# Editing a minibinder against a Sporomusa cupin

The target was a cupin domain-containing protein from Sporomusa.

Target sequence: MSELKKKSSEGCLDLEQIPWENHLTAAGVKIKPYISRKEHCIDVTCMLVKVPPGVEVPEHIHANQDDVLFPLSGKAIMWIDGVGDFPLIPGVAVRVPKGVRHKIYGVREELLIHDVFFPALI

Starting binder: DKEFMRTLREFAKHDERAFELLENVKLVKRMIRKTGSKKKKAKLIKHYREMKALIEGYLEREAALQ

Modelled complex:
Amino acid sequence: MSELKKKSSEGCLDLEQIPWENHLTAAGVKIKPYISRKEHCIDVTCMLVKVPPGVEVPEHIHANQDDVLFPLSGKAIMWIDGVGDFPLIPGVAVRVPKGVRHKIYGVREELLIHDVFFPALI
Amino acid sequence: DKEFMRTLREFAKHDERAFELLENVKLVKRMIRKTGSKKKKAKLIKHYREMKALIEGYLEREAALQ
Repeated sequence: MSELKKKSSEGCLDLEQIPWENHLTAAGVKIKPYISRKEHCIDVTCMLVKVPPGVEVPEHIHANQDDVLFPLSGKAIMWIDGVGDFPLIPGVAVRVPKGVRHKIYGVREELLIHDVFFPALI
Repeated sequence: DKEFMRTLREFAKHDERAFELLENVKLVKRMIRKTGSKKKKAKLIKHYREMKALIEGYLEREAALQ
């Protein structure tokens, strides 16, 4: 059993050891949850999100979570209802309140996002 | 489509993940109904089909876990 545990159980997380998963609603988008209620008993979810060129994160909401995110690399356009469109590039940090519609599009080179949900999404 | 919605509504009664999925399915269906642009509508329908397939996979896995 111990060899099946995550290698980061020792107090730091090696994200390279965590596999990418398919997003549940956005085809072509990959996620890497690395902190969750399910695995860590913490009321926050932290993940990496990877969006290939030509793929979008279609308009959606998170009914019960604030969504705080920033890009680590790549370029895209983000739209938020009530705010409008803006460049999503490294150096920008975004908060989307619960229930607020948003989308990401215009990805020309692979987009890598650090994404945090409070309370936990998973 | 009618069976898909019924199944998803059933899961959403007891599964927070399924509840969020249901809310987003309802959102995209509303967007399809309200858009007048043929191009935007076609894109939304494609998204809906892809989203539905992903959700069906999730529901099948959850049903197997009973």

All structures and binding outcomes here were computed, and none was checked by experiment.

## Helix 3 at the target's Glu56 and Ala27

The first mutant carried K43R. The binder's Lys43, in helix 3, formed a salt bridge with target Glu56. K43R was flagged as probably indistinguishable in predicted binding from the incumbent, the best design so far and at this point the starting binder. Arg43 held no steady contact, while binder Arg17 picked up target Leu121. The salt bridge therefore seemed dispensable, and Lys43 stayed.

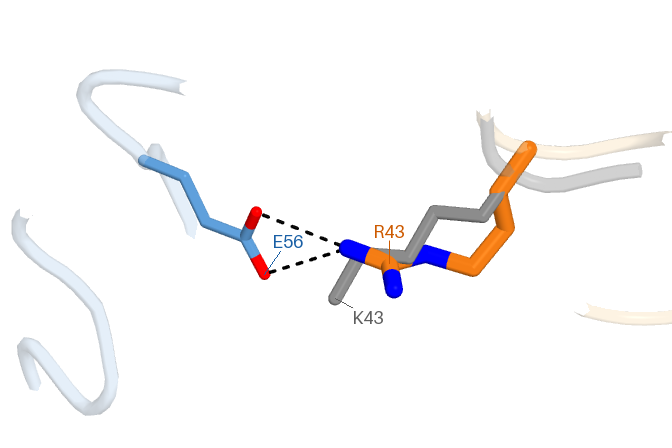
K43R near target Glu56, with the old side chain in gray, the new one in orange and target residues in blue. Dashes in these pictures mark polar contacts in a single prediction; a bond that most other predictions lack is treated as absent in the text.

E50P replaced a helix 3 glutamate that rested against target Ala27. With proline introduced, binding was predicted to weaken. Pro50 still touched Ala27, and binder His47 gained a hydrogen bond to target Glu56, so the contacts did not explain the loss. Proline lacks a backbone amide hydrogen and probably strained the helix.

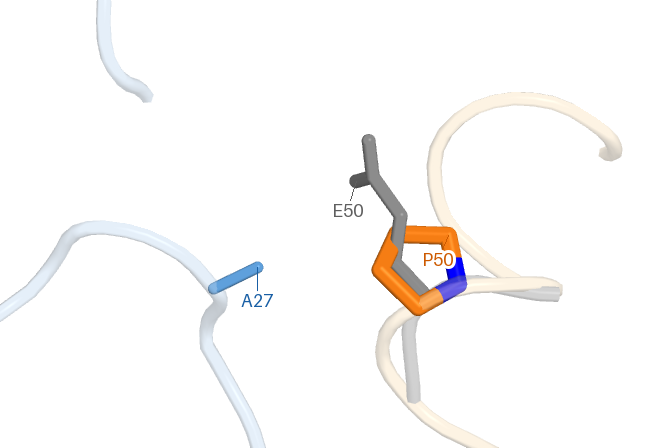
E50P beside target Ala27.

## The target's His62 and Leu24 loops

E20I changed the binder's Glu20, in helix 2, which hydrogen-bonded to target His62 and lay against both His62 and Leu121. The binder bearing E20I was predicted to stick far worse than the incumbent, and no reliable complex emerged. Isoleucine branches at its beta carbon, and that bulk close to the backbone may have fitted poorly here.

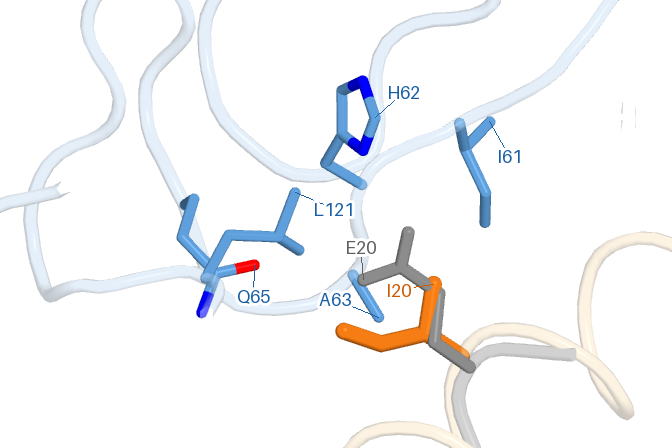
E20I among target Ile61, His62, Ala63, Gln65 and Leu121.

N24F/M31F altered two helix 2 residues. Asn24 sat against target His60 and hydrogen-bonded to the backbone of Ile61, while Met31 touched target Glu59. Versus the incumbent, this mutant was modelled as a much weaker binder, with no trustworthy placement. Phenylalanine could not have supplied the hydrogen bond, though either ring might also have crowded the loop.

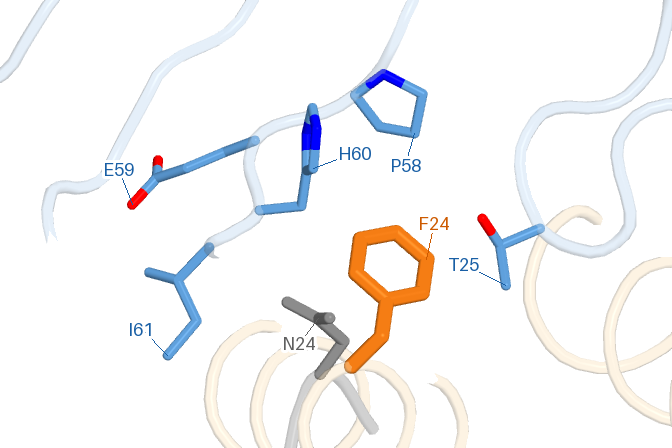
N24F near target Thr25, Pro58, Glu59, His60 and Ile61.

E20F returned to the binder glutamate that met target His62 and Leu121. With E20F applied, predicted binding was maintained. Phe20 lost the hydrogen bond but covered His62 and Leu121 and reached target Thr25, which binder Leu54 released. Binder Arg17 also paired with target Glu21. Packing by the flat ring presumably offset the missing bond, so position 20 did not have to be polar. Glu20 was kept.

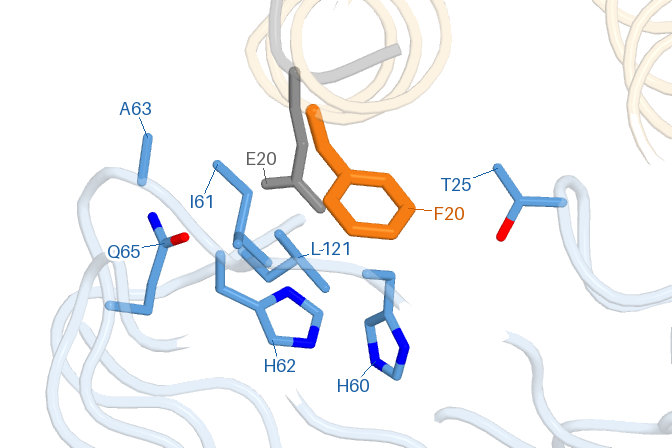
E20F with target Thr25, His60, Ile61, His62, Ala63, Gln65 and Leu121.

L54Y enlarged a helix 3 leucine nestled against target Leu24, Thr25 and Ala27. The edit left the binder far weaker in prediction, without a dependable docked structure. Leucine appeared to fit this loop closely, leaving little room for a longer, rigid ring and its hydroxyl.

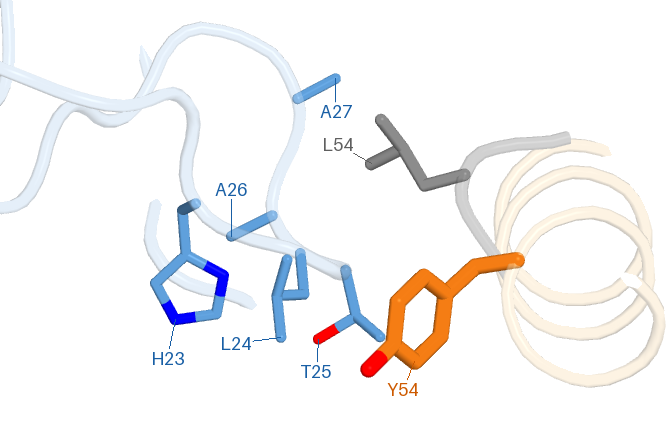
L54Y against the target loop from His23 to Ala27.

## Contacts spread across helices 2 and 3

In E16D/N24G/E50Y, the binder gave up Glu16, which grazed target Arg37, Asn24, which bonded to the target's Ile61 backbone, and Glu50, which touched target Ala27. The mutant was flagged as probably binding far more loosely, and its position on the target was uncertain. Glycine removed the hydrogen-bonding side chain and tends to loosen helices, making N24G a plausible but unproven cause.

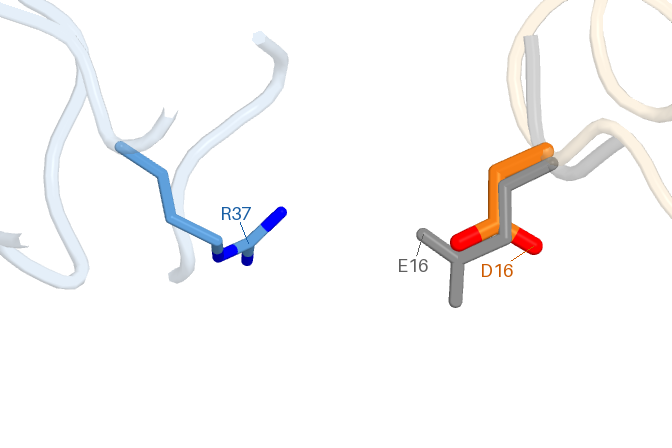
E16D near target Arg37, with the mutant overlaid on the incumbent's pose.

K43I/I55A changed helix 3 at Lys43, the partner of target Glu56, and Ile55, which leaned on target Thr25. With both introduced, binding was expected to weaken. Ile43 made no lasting contact and Ala55 only brushed target Leu24, although binder Arg17 gained a salt bridge to target Glu21. Since K43R had lost the Glu56 bridge without apparent cost, reduced packing at position 55 seemed the likelier cause.

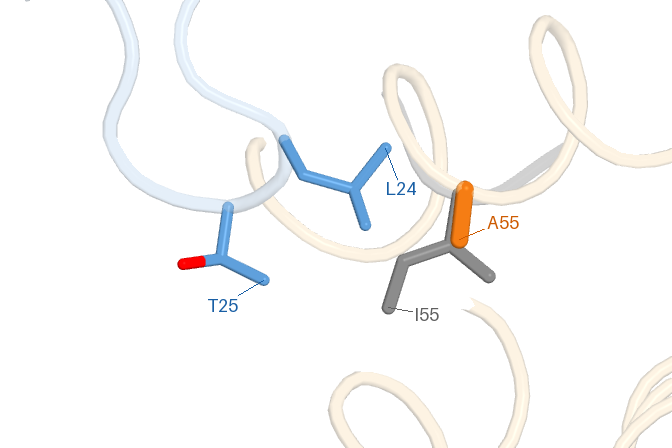
I55A beside target Leu24 and Thr25.

F19M/E20R/N24L fell entirely in helix 2. Phe19 had skimmed target Ala63, Glu20 had bonded to target His62, and Asn24 to the backbone of target Ile61. The binder bearing these edits was predicted to stick much worse, and it found no convincing pose. Losing both hydrogen bonds to this loop may have been too costly, but the edits could not be separated.

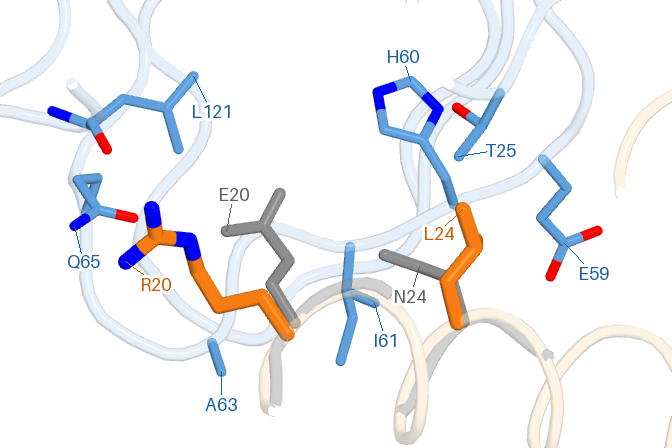
E20R and N24L near target Thr25, Glu59, His60, Ile61, Ala63, Gln65 and Leu121, with the mutant overlaid on the incumbent's pose.

R17G/L27Y/I55L touched both helices. Binder Arg17 had lain across target Leu24 and Ile122, Leu27 against target His60 and Arg101, and Ile55 against target Thr25. Versus the incumbent, this was computed to be a far weaker binder, lacking a credible complex. Glycine at 17 would have uncovered a hydrophobic patch, though the other edits may have contributed.

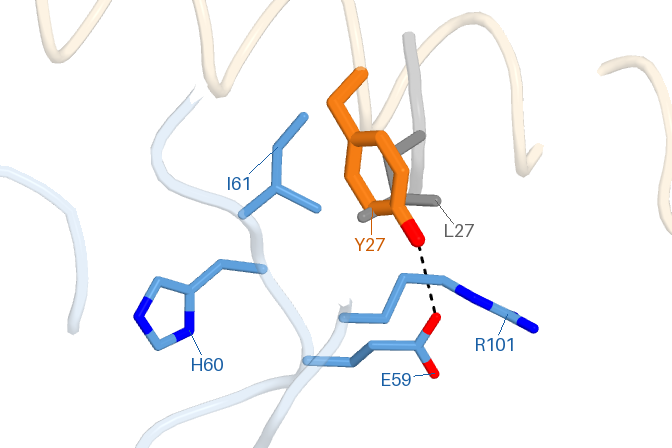
L27Y near target Glu59, His60, Ile61 and Arg101.

## Helix 2 at the target's C terminus and His62

R17L/E50Q replaced two charged binder residues, Arg17 over target Leu24 and Ile122, and Glu50 beside target Ala27. With the pair applied, predicted binding was greatly enhanced, and the mutant became the incumbent. Leu17 contacted target Leu24, Leu121 and Ile122, Gln50 kept Ala27, and binder Glu16 gained a hydrogen bond to target Gln65. Leucine plausibly suited the greasy patch, and glutamine may have sat more comfortably than a charge beside alanine. Neither edit was tested alone.

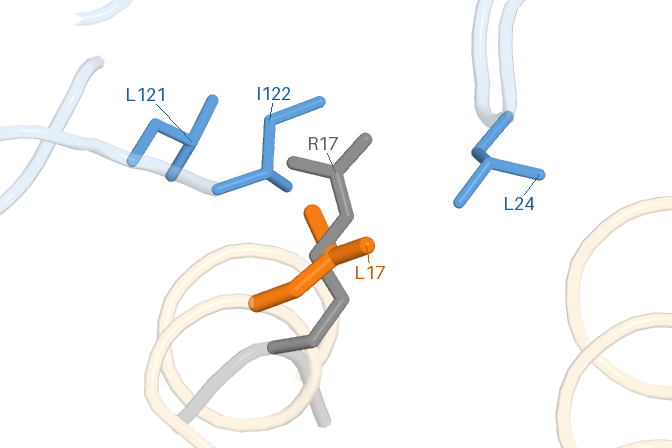
R17L against target Leu24, Leu121 and Ile122.

E20D shortened the binder's acid at target His62 and Leu121 by one methylene. It left the binder stronger in prediction and was carried forward. Asp20 kept the hydrogen bond and the same packing partners, while binder Phe19 eased away from target Ala63. The contacts offered no clear explanation, but a shorter side chain may have made the same bond with less flexibility to lose.

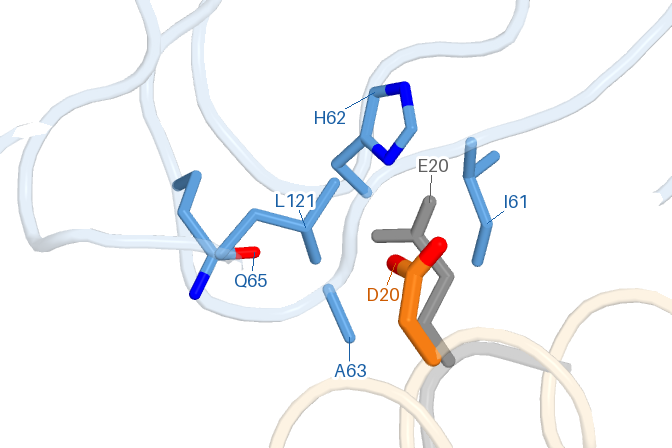
E20D among target Ile61, His62, Ala63, Gln65 and Leu121.

D20V then swapped out that aspartate, which bonded to target His62 and touched Leu121. It was flagged as probably a far looser binder, and no reliable pose was found. Valine, like isoleucine, is beta-branched. Given that phenylalanine had been tolerated, both probably suffered from losing the hydrogen bond while having the wrong shape to compensate.

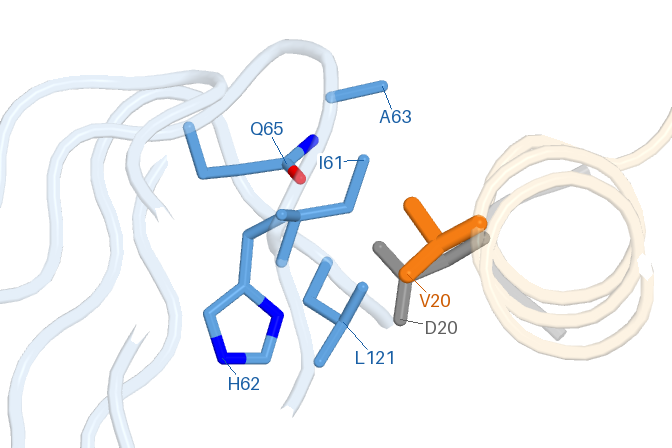
D20V among target Ile61, His62, Ala63, Gln65 and Leu121.

## Along helix 2, from the target's His60 to its Leu24

L27F changed a binder leucine that, in the incumbent, contacted target His60. With it introduced, binding was predicted to stay about the same. Phe27 spread over target Glu59, His60 and Arg101, but binder Leu17 lost target Ile122, Asn24 lost His60, and Met31 lost Glu59. The ring apparently traded one set of contacts for another, and Leu27 remained.

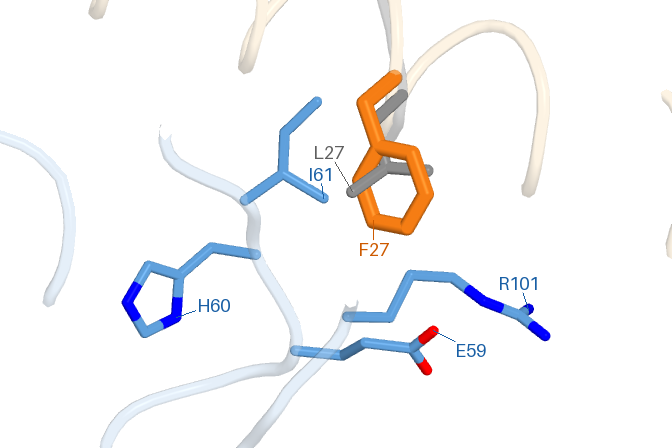
L27F against target Glu59, His60, Ile61 and Arg101.

L17V/F19Y/E23M combined a central position with two marginal ones. Binder Leu17 covered target Leu24, Leu121 and Ile122, whereas Phe19 only grazed target Ala63 and Asn64, and Glu23 only grazed Ile61 and Ala63. The binder bearing these edits was predicted to stick about as well as the incumbent and was not adopted.

Val17 kept only Ile122, and Tyr19 and Met23 stayed peripheral. Binder Glu16 exchanged a hydrogen bond to target Asn64 for a salt bridge to Arg37, and binder Ile55 gained contact with target Thr25. These shifts may have balanced the smaller side chain at 17.

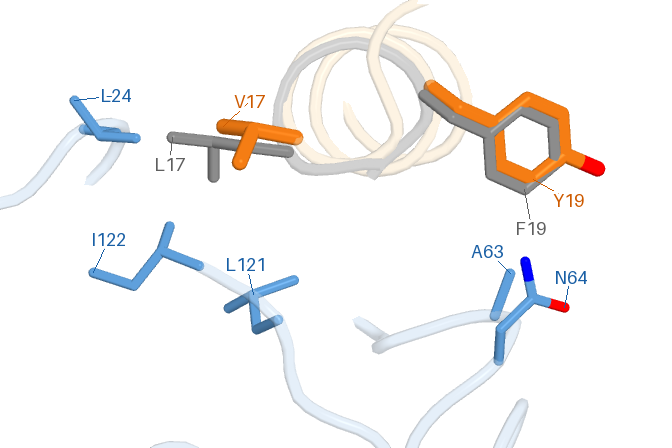
L17V and F19Y near target Leu24, Ala63, Asn64, Leu121 and Ile122.

L17M/N24I altered binder Leu17, on the same hydrophobic patch, and Asn24, which lay against target His60 and Ile61 and bonded to the latter's backbone. Versus the incumbent, the mutant was modelled as much the weaker binder and could not be placed with confidence. Position 17 had accepted varied side chains, whereas every mutant lacking Asn24 had fared badly. That pointed to N24I, without isolating it.

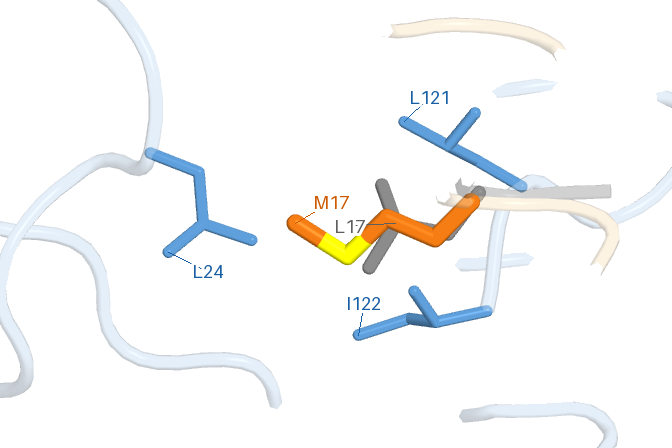
L17M near target Leu24, Leu121 and Ile122, with the mutant overlaid on the incumbent's pose.

L17R/L21A/A53V restored arginine in place of binder Leu17, which touched target Leu24, Leu121 and Ile122. It also trimmed binder Leu21, another neighbour of target Leu24, and enlarged binder Ala53, which had no stable target contact. With these applied, predicted binding was enhanced, and the mutant became the incumbent.

Arg17 lay on target Leu24 and Ile122 and formed a salt bridge with target Glu21. Ala21 still met Leu24, and Val53 stayed off the target. Binder Leu54 gained target Asn22, and Ile55 gained target Leu24 and Thr25. The smaller Ala21 may have let that loop settle closer to helix 3, but no single edit could be credited.

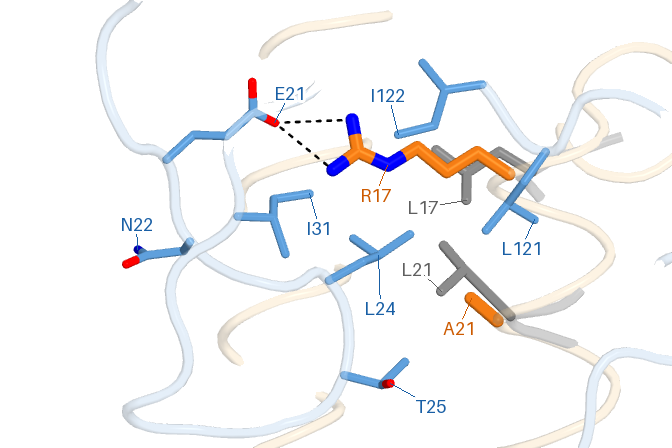
L17R and L21A near target Glu21, Asn22, Leu24, Thr25, Ile31, Leu121 and Ile122.

## What the target wants from a binder

The overall best design carried E20D/L21A/E50Q/A53V relative to the start. It had a confidently modelled interface and far better predicted binding than the starting binder.

Final binder: DKEFMRTLREFAKHDERAFDALENVKLVKRMIRKTGSKKKKAKLIKHYRQMKVLIEGYLEREAALQ

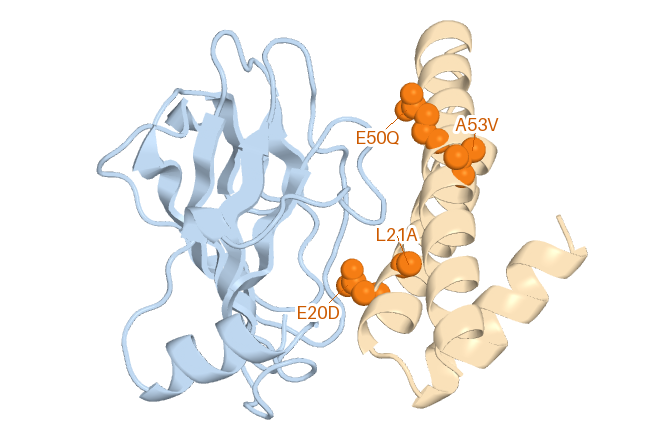
The final complex, with the target in pale blue, the binder in pale orange and side chains that differ from the start as orange spheres.

At the target's His60 to His62 loop, the predictions favored compact polar side chains on helix 2. Aspartate was the best residue tried at binder position 20, bonding to His62, while glutamate and phenylalanine were workable. Asn24 appeared important for gripping the Ile61 backbone, although it was only ever changed alongside other residues.

Around the target's Leu24 and Thr25, the predictions favored close nonpolar packing, supplied by binder Ala21, Met51, Leu54, Ile55 and Tyr58. Binder position 17 suited leucine or arginine, each offering a hydrocarbon surface to target Leu24 and Ile122, with arginine also able to reach target Glu21. Neutral Gln50 beside target Ala27 featured in every improved design, though its own share was unknown.

The predictions argued against beta-branched residues at binder position 20, proline at 50 and tyrosine at 54, and less certainly against replacing Asn24 or shrinking Ile55. The Lys43 salt bridge appeared optional, and a larger ring at position 27 brought no predicted gain.